The target is an ABM domain-containing protein from Nocardia.

Target sequence: MIAVIAELIVQDGKGAELEAVVADLVGQIERNEPGNRAYRLVRSQSDPNSYRIFELYDDQSALEAHGKSEHFRAAGQRLAPLLAGAPKIEYFDAV

Starting antibody Fv, numbered sequentially along its heavy (HC) and light (LC) chains: VH: QVQLVQSGAEVKKPGASVKVSCKASGYLDDLLAIHWVRQAPGQRLEWMGWINIEDGATKYSQKFQGRVTITRDTSASTAYMELSSLRSEDTAVYYCAGPDEESGAFLILHYWGQGTLVTVSS VL: DIQMTQSPSTLSASVGDRVTITCRASQSINIFLAWYQQKPGKAPKLLIYDADDLESGVPSRFSGSGSGTEFTLTISSLQPDDFATYYCQQYNIVSVTFGQGTKVEIK

Structure prediction before any mutation:
Amino acid sequence: MIAVIAELIVQDGKGAELEAVVADLVGQIERNEPGNRAYRLVRSQSDPNSYRIFELYDDQSALEAHGKSEHFRAAGQRLAPLLAGAPKIEYFDAV
Amino acid sequence: QVQLVQSGAEVKKPGASVKVSCKASGYLDDLLAIHWVRQAPGQRLEWMGWINIEDGATKYSQKFQGRVTITRDTSASTAYMELSSLRSEDTAVYYCAGPDEESGAFLILHYWGQGTLVTVSS
Amino acid sequence: DIQMTQSPSTLSASVGDRVTITCRASQSINIFLAWYQQKPGKAPKLLIYDADDLESGVPSRFSGSGSGTEFTLTISSLQPDDFATYYCQQYNIVSVTFGQGTKVEIK
């Protein structure tokens, strides 16, 4: 099982838009990604522009299916202008 | 299948601005985005930013933030890149590029313009 | 920004050789890597996207592999048309970074 933690820093005043994009993406993941076990957006309590996404996938094949999916790429197009910089993405083996 | 045709070479002095055009064959709004990438002589490709054709939203490389402006005019099927406060190190070939609409892959550069040489000299 | 480092910077090879070029990312980019070919005076041409997916019309002698931080472009049997400079590109959602390039020259 593979875990992912993505750090997203949003531009000032764009948090609500980011949250809306991710909410739509979560719905698409629930419908179309049987290999995803969790996908949760969280916001820093100390920096309202700082977000994390916690993700869990059954295996590498499930993670690749997520990254190649039309709904993930469409969400990426909508997210990109909202972000202040490149996301920081780290991959973990779930123990 | 999509052709991107850029404006001709330009010579500028330090401190000036340059605006390069990129005309798409057919309708520009058949493209997801237009990116601008430059290449100084003998150097690597350097991404400058993109514009989302549908809504006009932009993202700029941190290096060019504050100096670059990317726009589009869908009625003219043309995207533009303007770089201000030019310096000699801005001498480069400037490319426009865009993704294949059918792939849905916004950041993969399938189509490329022919390039526009911008020379900055005193 | 994510930095991309290619090796080697220059490679001398003969027609028929197997050629391998590597690209390393400063942090994980999962599979979000493309390879481009560029000839002098020409715009780059997309070869491979998503680390291992071959672009339409690109010869099958080109292949890609890797994930995370280390990626490889392989030319199984070098042809005269393949002498060029090759660039990797990361595209992790919002931005694009290119490697410095690998020039493949005639030995």

All structures and binding effects here are computed, and none has been measured.

Round 1. Is HC G104Y/F106Y with LC I93K predicted to sacrifice binding strength?

Result: Yes, a great deal, so the starting design remains the parent. In its CDR-H3, G104 grazes target R73 and Q77 while F106 rests against Q77, and in CDR-L3, I93 meets target P87. The variant cannot be placed reliably on the target. Added bulk or a charge at a nonpolar contact could be responsible.

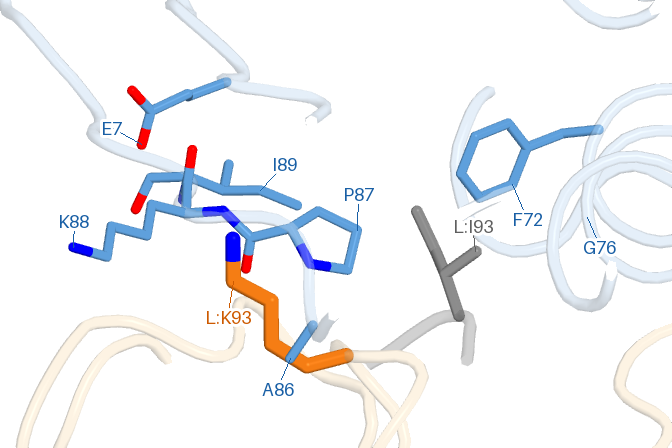
LC I93K laid onto the parent's pose near target F72, G76 and P87, with the old side chain gray, the new one orange and target residues blue. Only one of the repeated predictions is pictured each time, with dashes for its possible hydrogen bonds; the discussion ignores those that don't recur across predictions.

Round 2. Is LC N30L/V96T expected to increase affinity for the target?

Result: Yes, a large increase is expected, and this becomes the parent. In CDR-L1, N30 hydrogen-bonds to target Y91, whereas leucine settles against target L63. Position 96 in CDR-L3 makes no lasting contact either way. HC L32, HC F106 and LC I31 gain contacts, while HC W50 and LC V94 lose some. The leucine pairing is a plausible source of the gain, though neither mutation is tested alone.

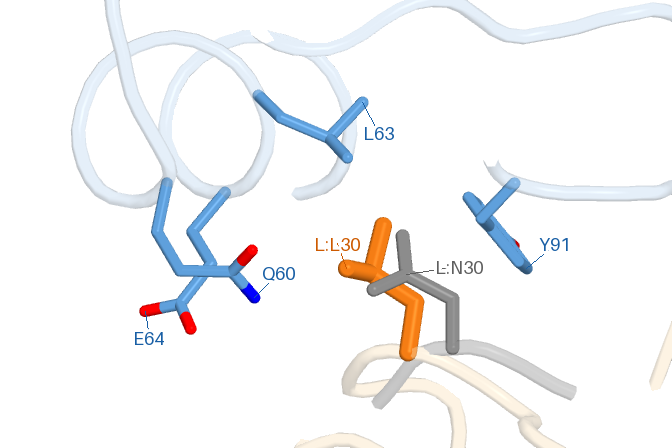
LC N30L beside target L63, E64 and Y91.

Round 3. In what direction, if any, would LC I31F/Y91H move predicted binding?

Result: Downward, and the parent stays. Phenylalanine in CDR-L1 touches the same target residues as isoleucine: E64, G67 and K68. LC position 91, in CDR-L3, stays off the target. Although LC I93 and V94 gain contacts, HC L32 and G104 lose target Q77 and HC F106 loses A80, suggesting a shift at the heavy chain's expense.

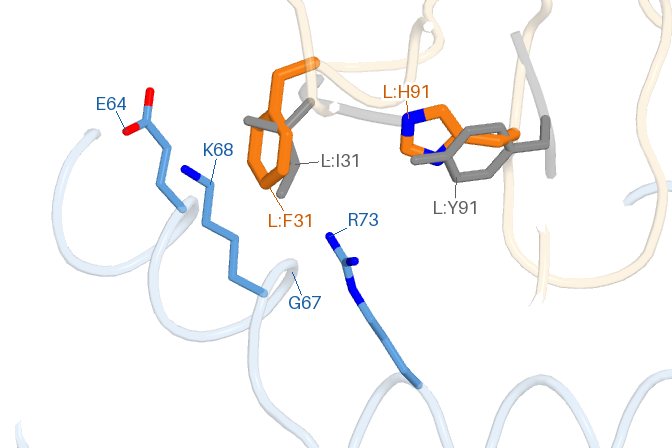
LC I31F/Y91H with target E64, G67, K68 and R73.

Round 4. Up, down or flat: how does HC G104L with LC V94K affect modelled binding?

Result: Far down, so both are dropped. The parent's HC G104 hydrogen-bonds through its backbone to target Q77, and V94 in CDR-L3 nestles among target A80, L83, G85 and A86. No dependable pose emerges. Lysine seems ill suited to that nonpolar patch, and leucine may disturb a loop shape that glycine allows.

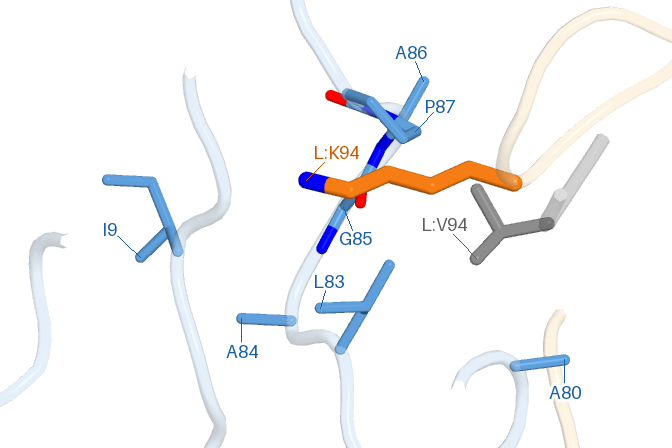
LC V94K laid onto the parent's pose among target A80, L83, G85 and A86.

Round 5. Is HC D55E with LC I93P predicted to hold the target as well as the parent does?

Result: Yes, about as well, and the parent is kept. In CDR-H2, glutamate gives up a faint contact with target P81. LC I93 reaches target G76, L79, A80, L83 and P87, while proline retains only P87, and light-chain hydrogen bonds to target E64 and K68 disappear. The contacts do not explain why these losses cost so little.

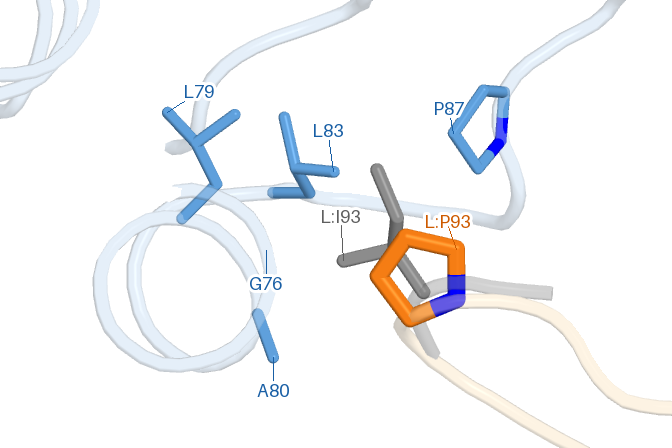
LC I93P near target G76, L79, A80, L83 and P87.

Round 6. Does HC G104P with LC L30G/D50N sacrifice computed binding strength?

Result: Yes, severely, and none is carried forward. In the parent, HC G104 bonds to target Q77, LC L30 covers target L63, and D50 in CDR-L2 forms a salt bridge with target R73 and a backbone hydrogen bond to K68. The variant has no trustworthy pose. It stiffens a loop, removes a hydrophobic side chain and erases a charge, any of which could matter.

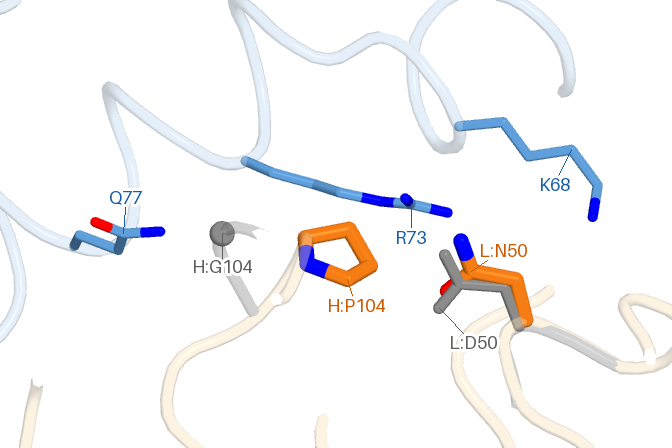
HC G104P and LC D50N laid onto the parent's pose near target K68, R73 and Q77.

Round 7. Should HC N52L/A105F with LC N92D be expected to raise affinity?

Result: Yes, an increase is expected, making this the new parent. In CDR-H2, N52 only skims target P81, but leucine sits against its nonpolar ring, and HC W50 regains that contact too. In CDR-H3, phenylalanine leans on target R73, where alanine merely brushed Q77. Position 92 in CDR-L3 remains peripheral. The added packing apparently outweighs some losses, including the bond from HC G104 to target Q77.

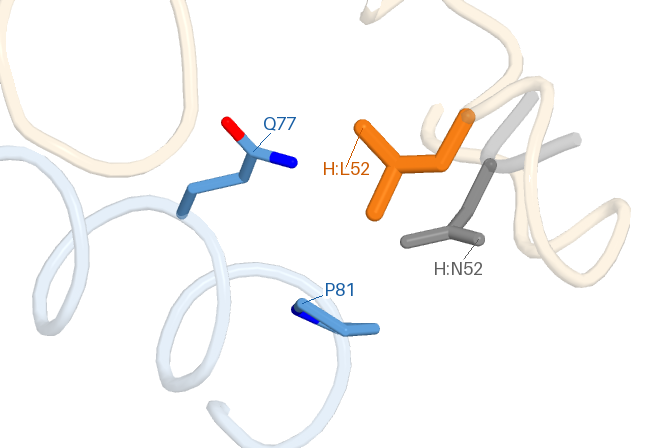
HC N52L beside target Q77 and P81.

Round 8. Which way, if at all, would HC F106L with LC L30I move predicted binding?

Result: It stays about level, and the parent stands. HC F106 lies against target Q77 and A80, while leucine hardly reaches A80. LC I30 keeps leucine's contacts with target L63 and Y91 and adds E64. Hydrogen bonds from HC G104 and LC S67 return, perhaps offsetting the lost ring.

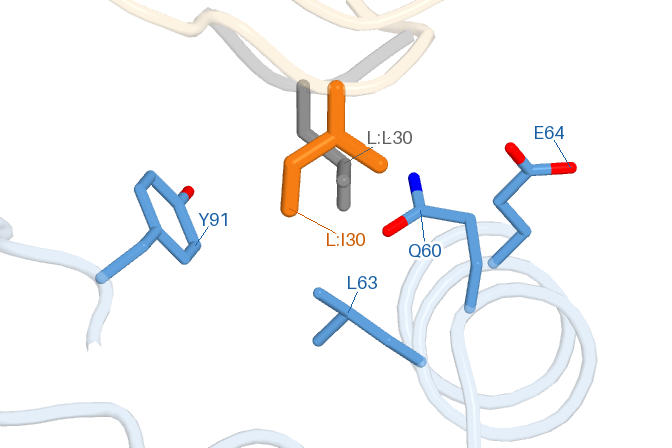
LC L30I beside target L63, E64 and Y91.

Round 9. Up, down or flat: what does LC F32Y/D53V/I93R do to modelled binding?

Result: Down, so the parent is retained. Tyrosine in CDR-L1 keeps the contact with target G67 and adds a hydrogen bond to its backbone. However, valine in CDR-L2 cannot replace the salt bridge to target K68, and arginine trades target G76 and A80 for I89, keeping P87. Those losses probably outweigh the new bond.

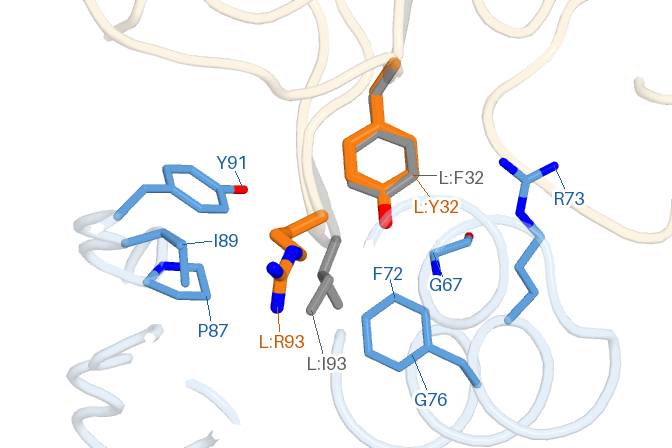
LC I93R and F32Y with target G67, G76, P87 and I89.

Round 10. Is HC L52E with LC I31L/D50S predicted to hold on as well as before?

Result: No, far less well, and all three are discarded. The parent sets HC L52 against target P81, LC I31 against target E64 and K68, and LC D50 in a salt bridge with target R73. The variant finds no convincing pose. A charge beside the proline and the missing acid are both plausible causes.

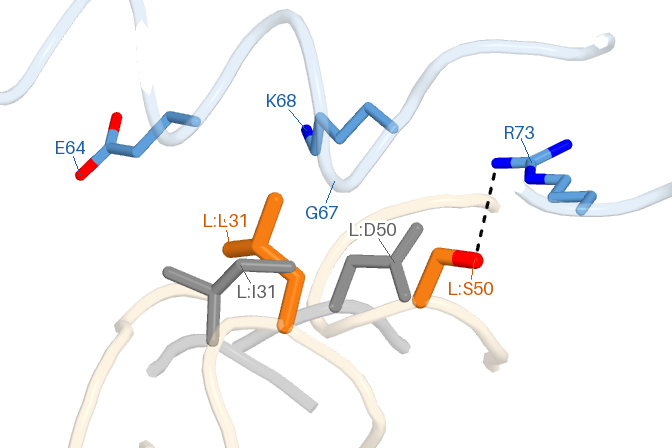
LC I31L/D50S with target E64, K68 and R73.

Round 11. Would HC L28I with LC L30F sacrifice predicted binding strength?

Result: No, strength is roughly preserved, and the parent carries on. Position 28 in CDR-H1 has no stable contact before or after. LC F30 meets target L63 and Y91 as leucine does, and picks up E64 as LC I31 lets it go. This site seems to accept hydrophobic side chains of several shapes.

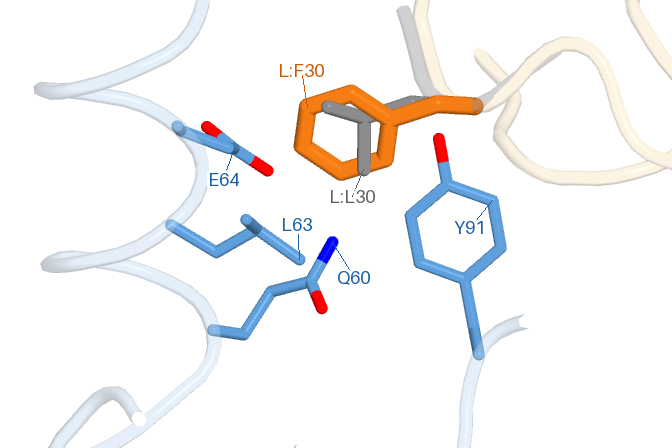
LC L30F beside target L63, E64 and Y91.

Round 12. Is HC L52F/F105A with LC D92N expected to increase affinity?

Result: No, little change is expected, and the parent is unchanged. HC F52 keeps target P81 and extends to Q77, HC A105 loses most of the contact with target R73, and LC position 92 still just skims target A86. Two of round 7's mutations are undone without evident cost, which suggests that a hydrophobic HC 52 matters most, although the larger ring may be compensating.

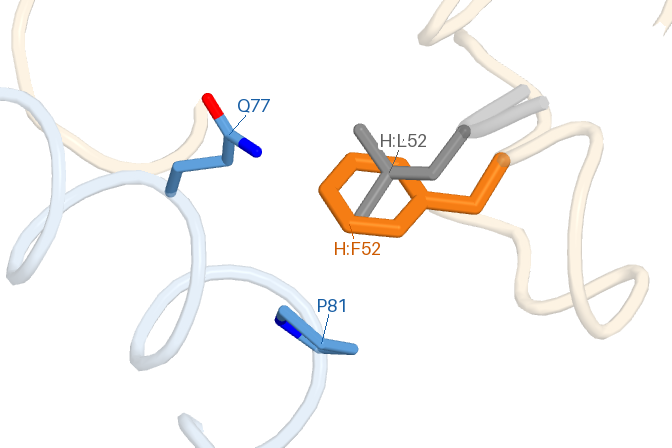
HC L52F beside target Q77 and P81.

Round 13. In what direction, if any, would LC D53E/I93F shift computed binding?

Result: It stays essentially put, so neither is adopted. Glutamate maintains the salt bridge to target K68. Phenylalanine keeps target G76 and P87 and exchanges A80 for F72. Each retains the chemistry of the residue it replaces, which likely explains the tolerance.

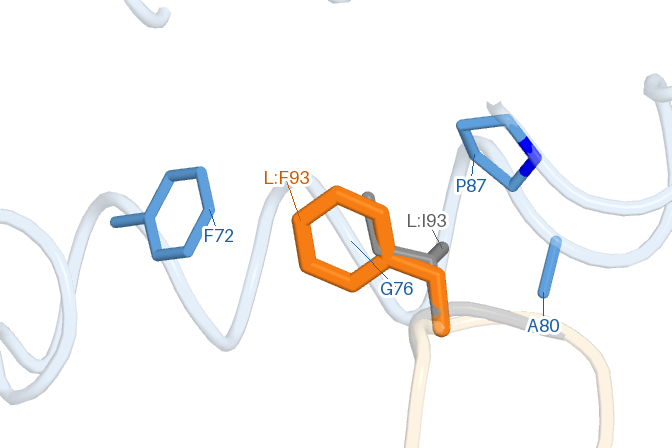
LC I93F among target F72, G76, A80 and P87.

Round 14. Up, down or flat: how does LC F32Y/I93D affect predicted binding?

Result: Sharply down, leaving the parent in place. Tyrosine again bonds to the backbone of target G67. Aspartate abandons target G76 and A80 and only grazes A86 and P87. HC W50 also loses target P81, and both HC K59 and LC V94 lose target L83. Round 9 carries the same tyrosine with a smaller decline, so a short acid on this nonpolar surface is the likelier cause.

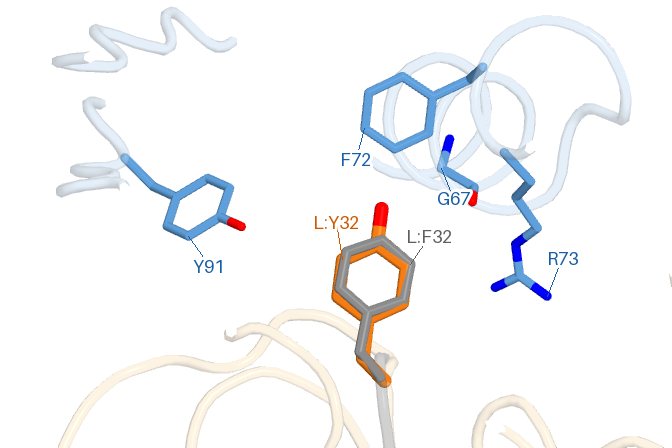
LC F32Y near target G67, F72 and R73.

Round 15. Is HC L52D with LC S28F/F32S modelled to hold the target as well as the parent?

Result: No, it holds less well and is set aside. Aspartate swaps the packing against target P81 for a hydrogen bond to Q77. In CDR-L1, F28 touches target Y91 as serine does, while S32 loses target G67. The new polar bond apparently fails to repay two lost nonpolar contacts.

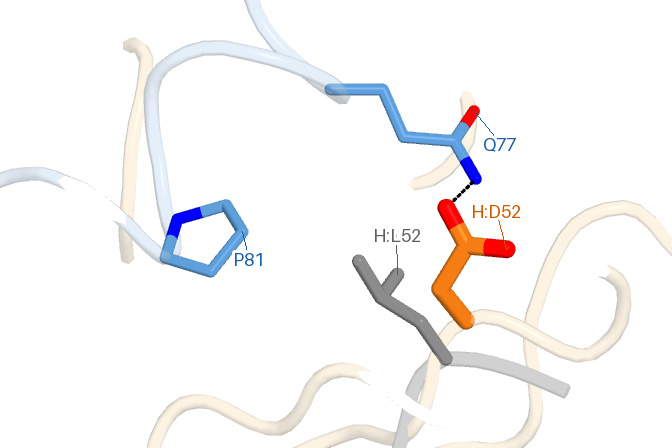
HC L52D beside target Q77 and P81.

Round 16. Is LC L30F/D50P predicted to sacrifice binding strength?

Result: Yes, heavily, and the parent remains. LC F30 makes the same contacts as in round 11, where it is tolerated, so suspicion falls on the proline. It still touches target K68 but has no salt bridge to R73. CDR-H3 gains backbone bonds to that arginine, while HC W50, A57 and K59 lose target A80, P81 and L83, respectively.

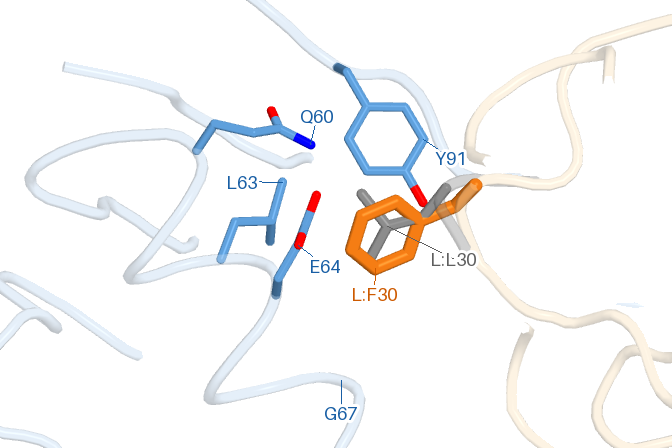
LC L30F with target L63, E64, G67 and Y91.

Round 17. Is HC W50S with LC D50Q/D52N expected to increase affinity?

Result: No, a large decrease is expected, and the parent is kept. In CDR-H2, serine loses tryptophan's contacts with target A80 and P81. In CDR-L2, both amides hydrogen-bond to target K68, but the salt bridges from D50 to R73 and from D52 to K68 are gone. Lost charge and lost packing may both contribute.

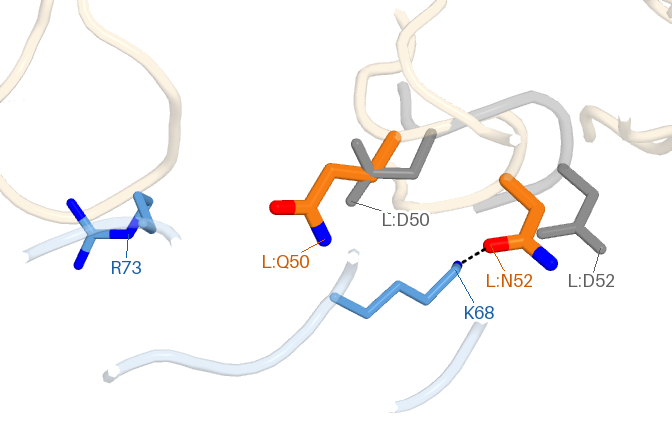
LC D50Q/D52N facing target K68 and R73.

The best design overall comes from round 7 and carries HC N52L/A105F and LC N30L/N92D/V96T. It has a confidently modelled interface and is predicted to bind far better than the starting design.

Final sequence: VH: QVQLVQSGAEVKKPGASVKVSCKASGYLDDLLAIHWVRQAPGQRLEWMGWILIEDGATKYSQKFQGRVTITRDTSASTAYMELSSLRSEDTAVYYCAGPDEESGFFLILHYWGQGTLVTVSS VL: DIQMTQSPSTLSASVGDRVTITCRASQSILIFLAWYQQKPGKAPKLLIYDADDLESGVPSRFSGSGSGTEFTLTISSLQPDDFATYYCQQYDIVSTTFGQGTKVEIK

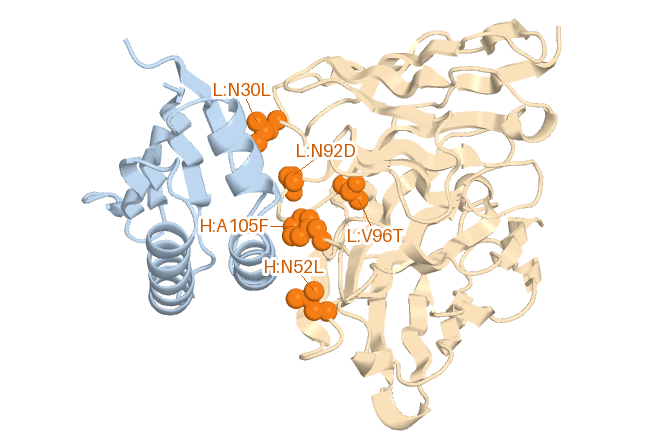
The final complex, with the target pale blue, the binder pale orange and side chains that differ from the start as orange spheres.

What does this target want from a binder? The predictions favor hydrophobic cover at three places. Near target L63 and Y91, LC 30 suits leucine, with isoleucine and phenylalanine comparable. At target A80 and P81, the favored arrangement is HC W50 beside leucine or phenylalanine at HC 52. Along target G76, L83, A86 and P87, it is nonpolar residues at LC 93 and 94. HC F105 and F106 add contacts but appear more replaceable.

The predictions also favor acids in CDR-L2, with D50 facing target R73, and D52 and either acid at position 53 facing target K68. They argue against removing those charges, especially at LC 50, against placing charges at HC 52, LC 93 or LC 94, and against replacing HC G104. Every such variant fares worse, though each carries other mutations too, so the individual costs remain inferences.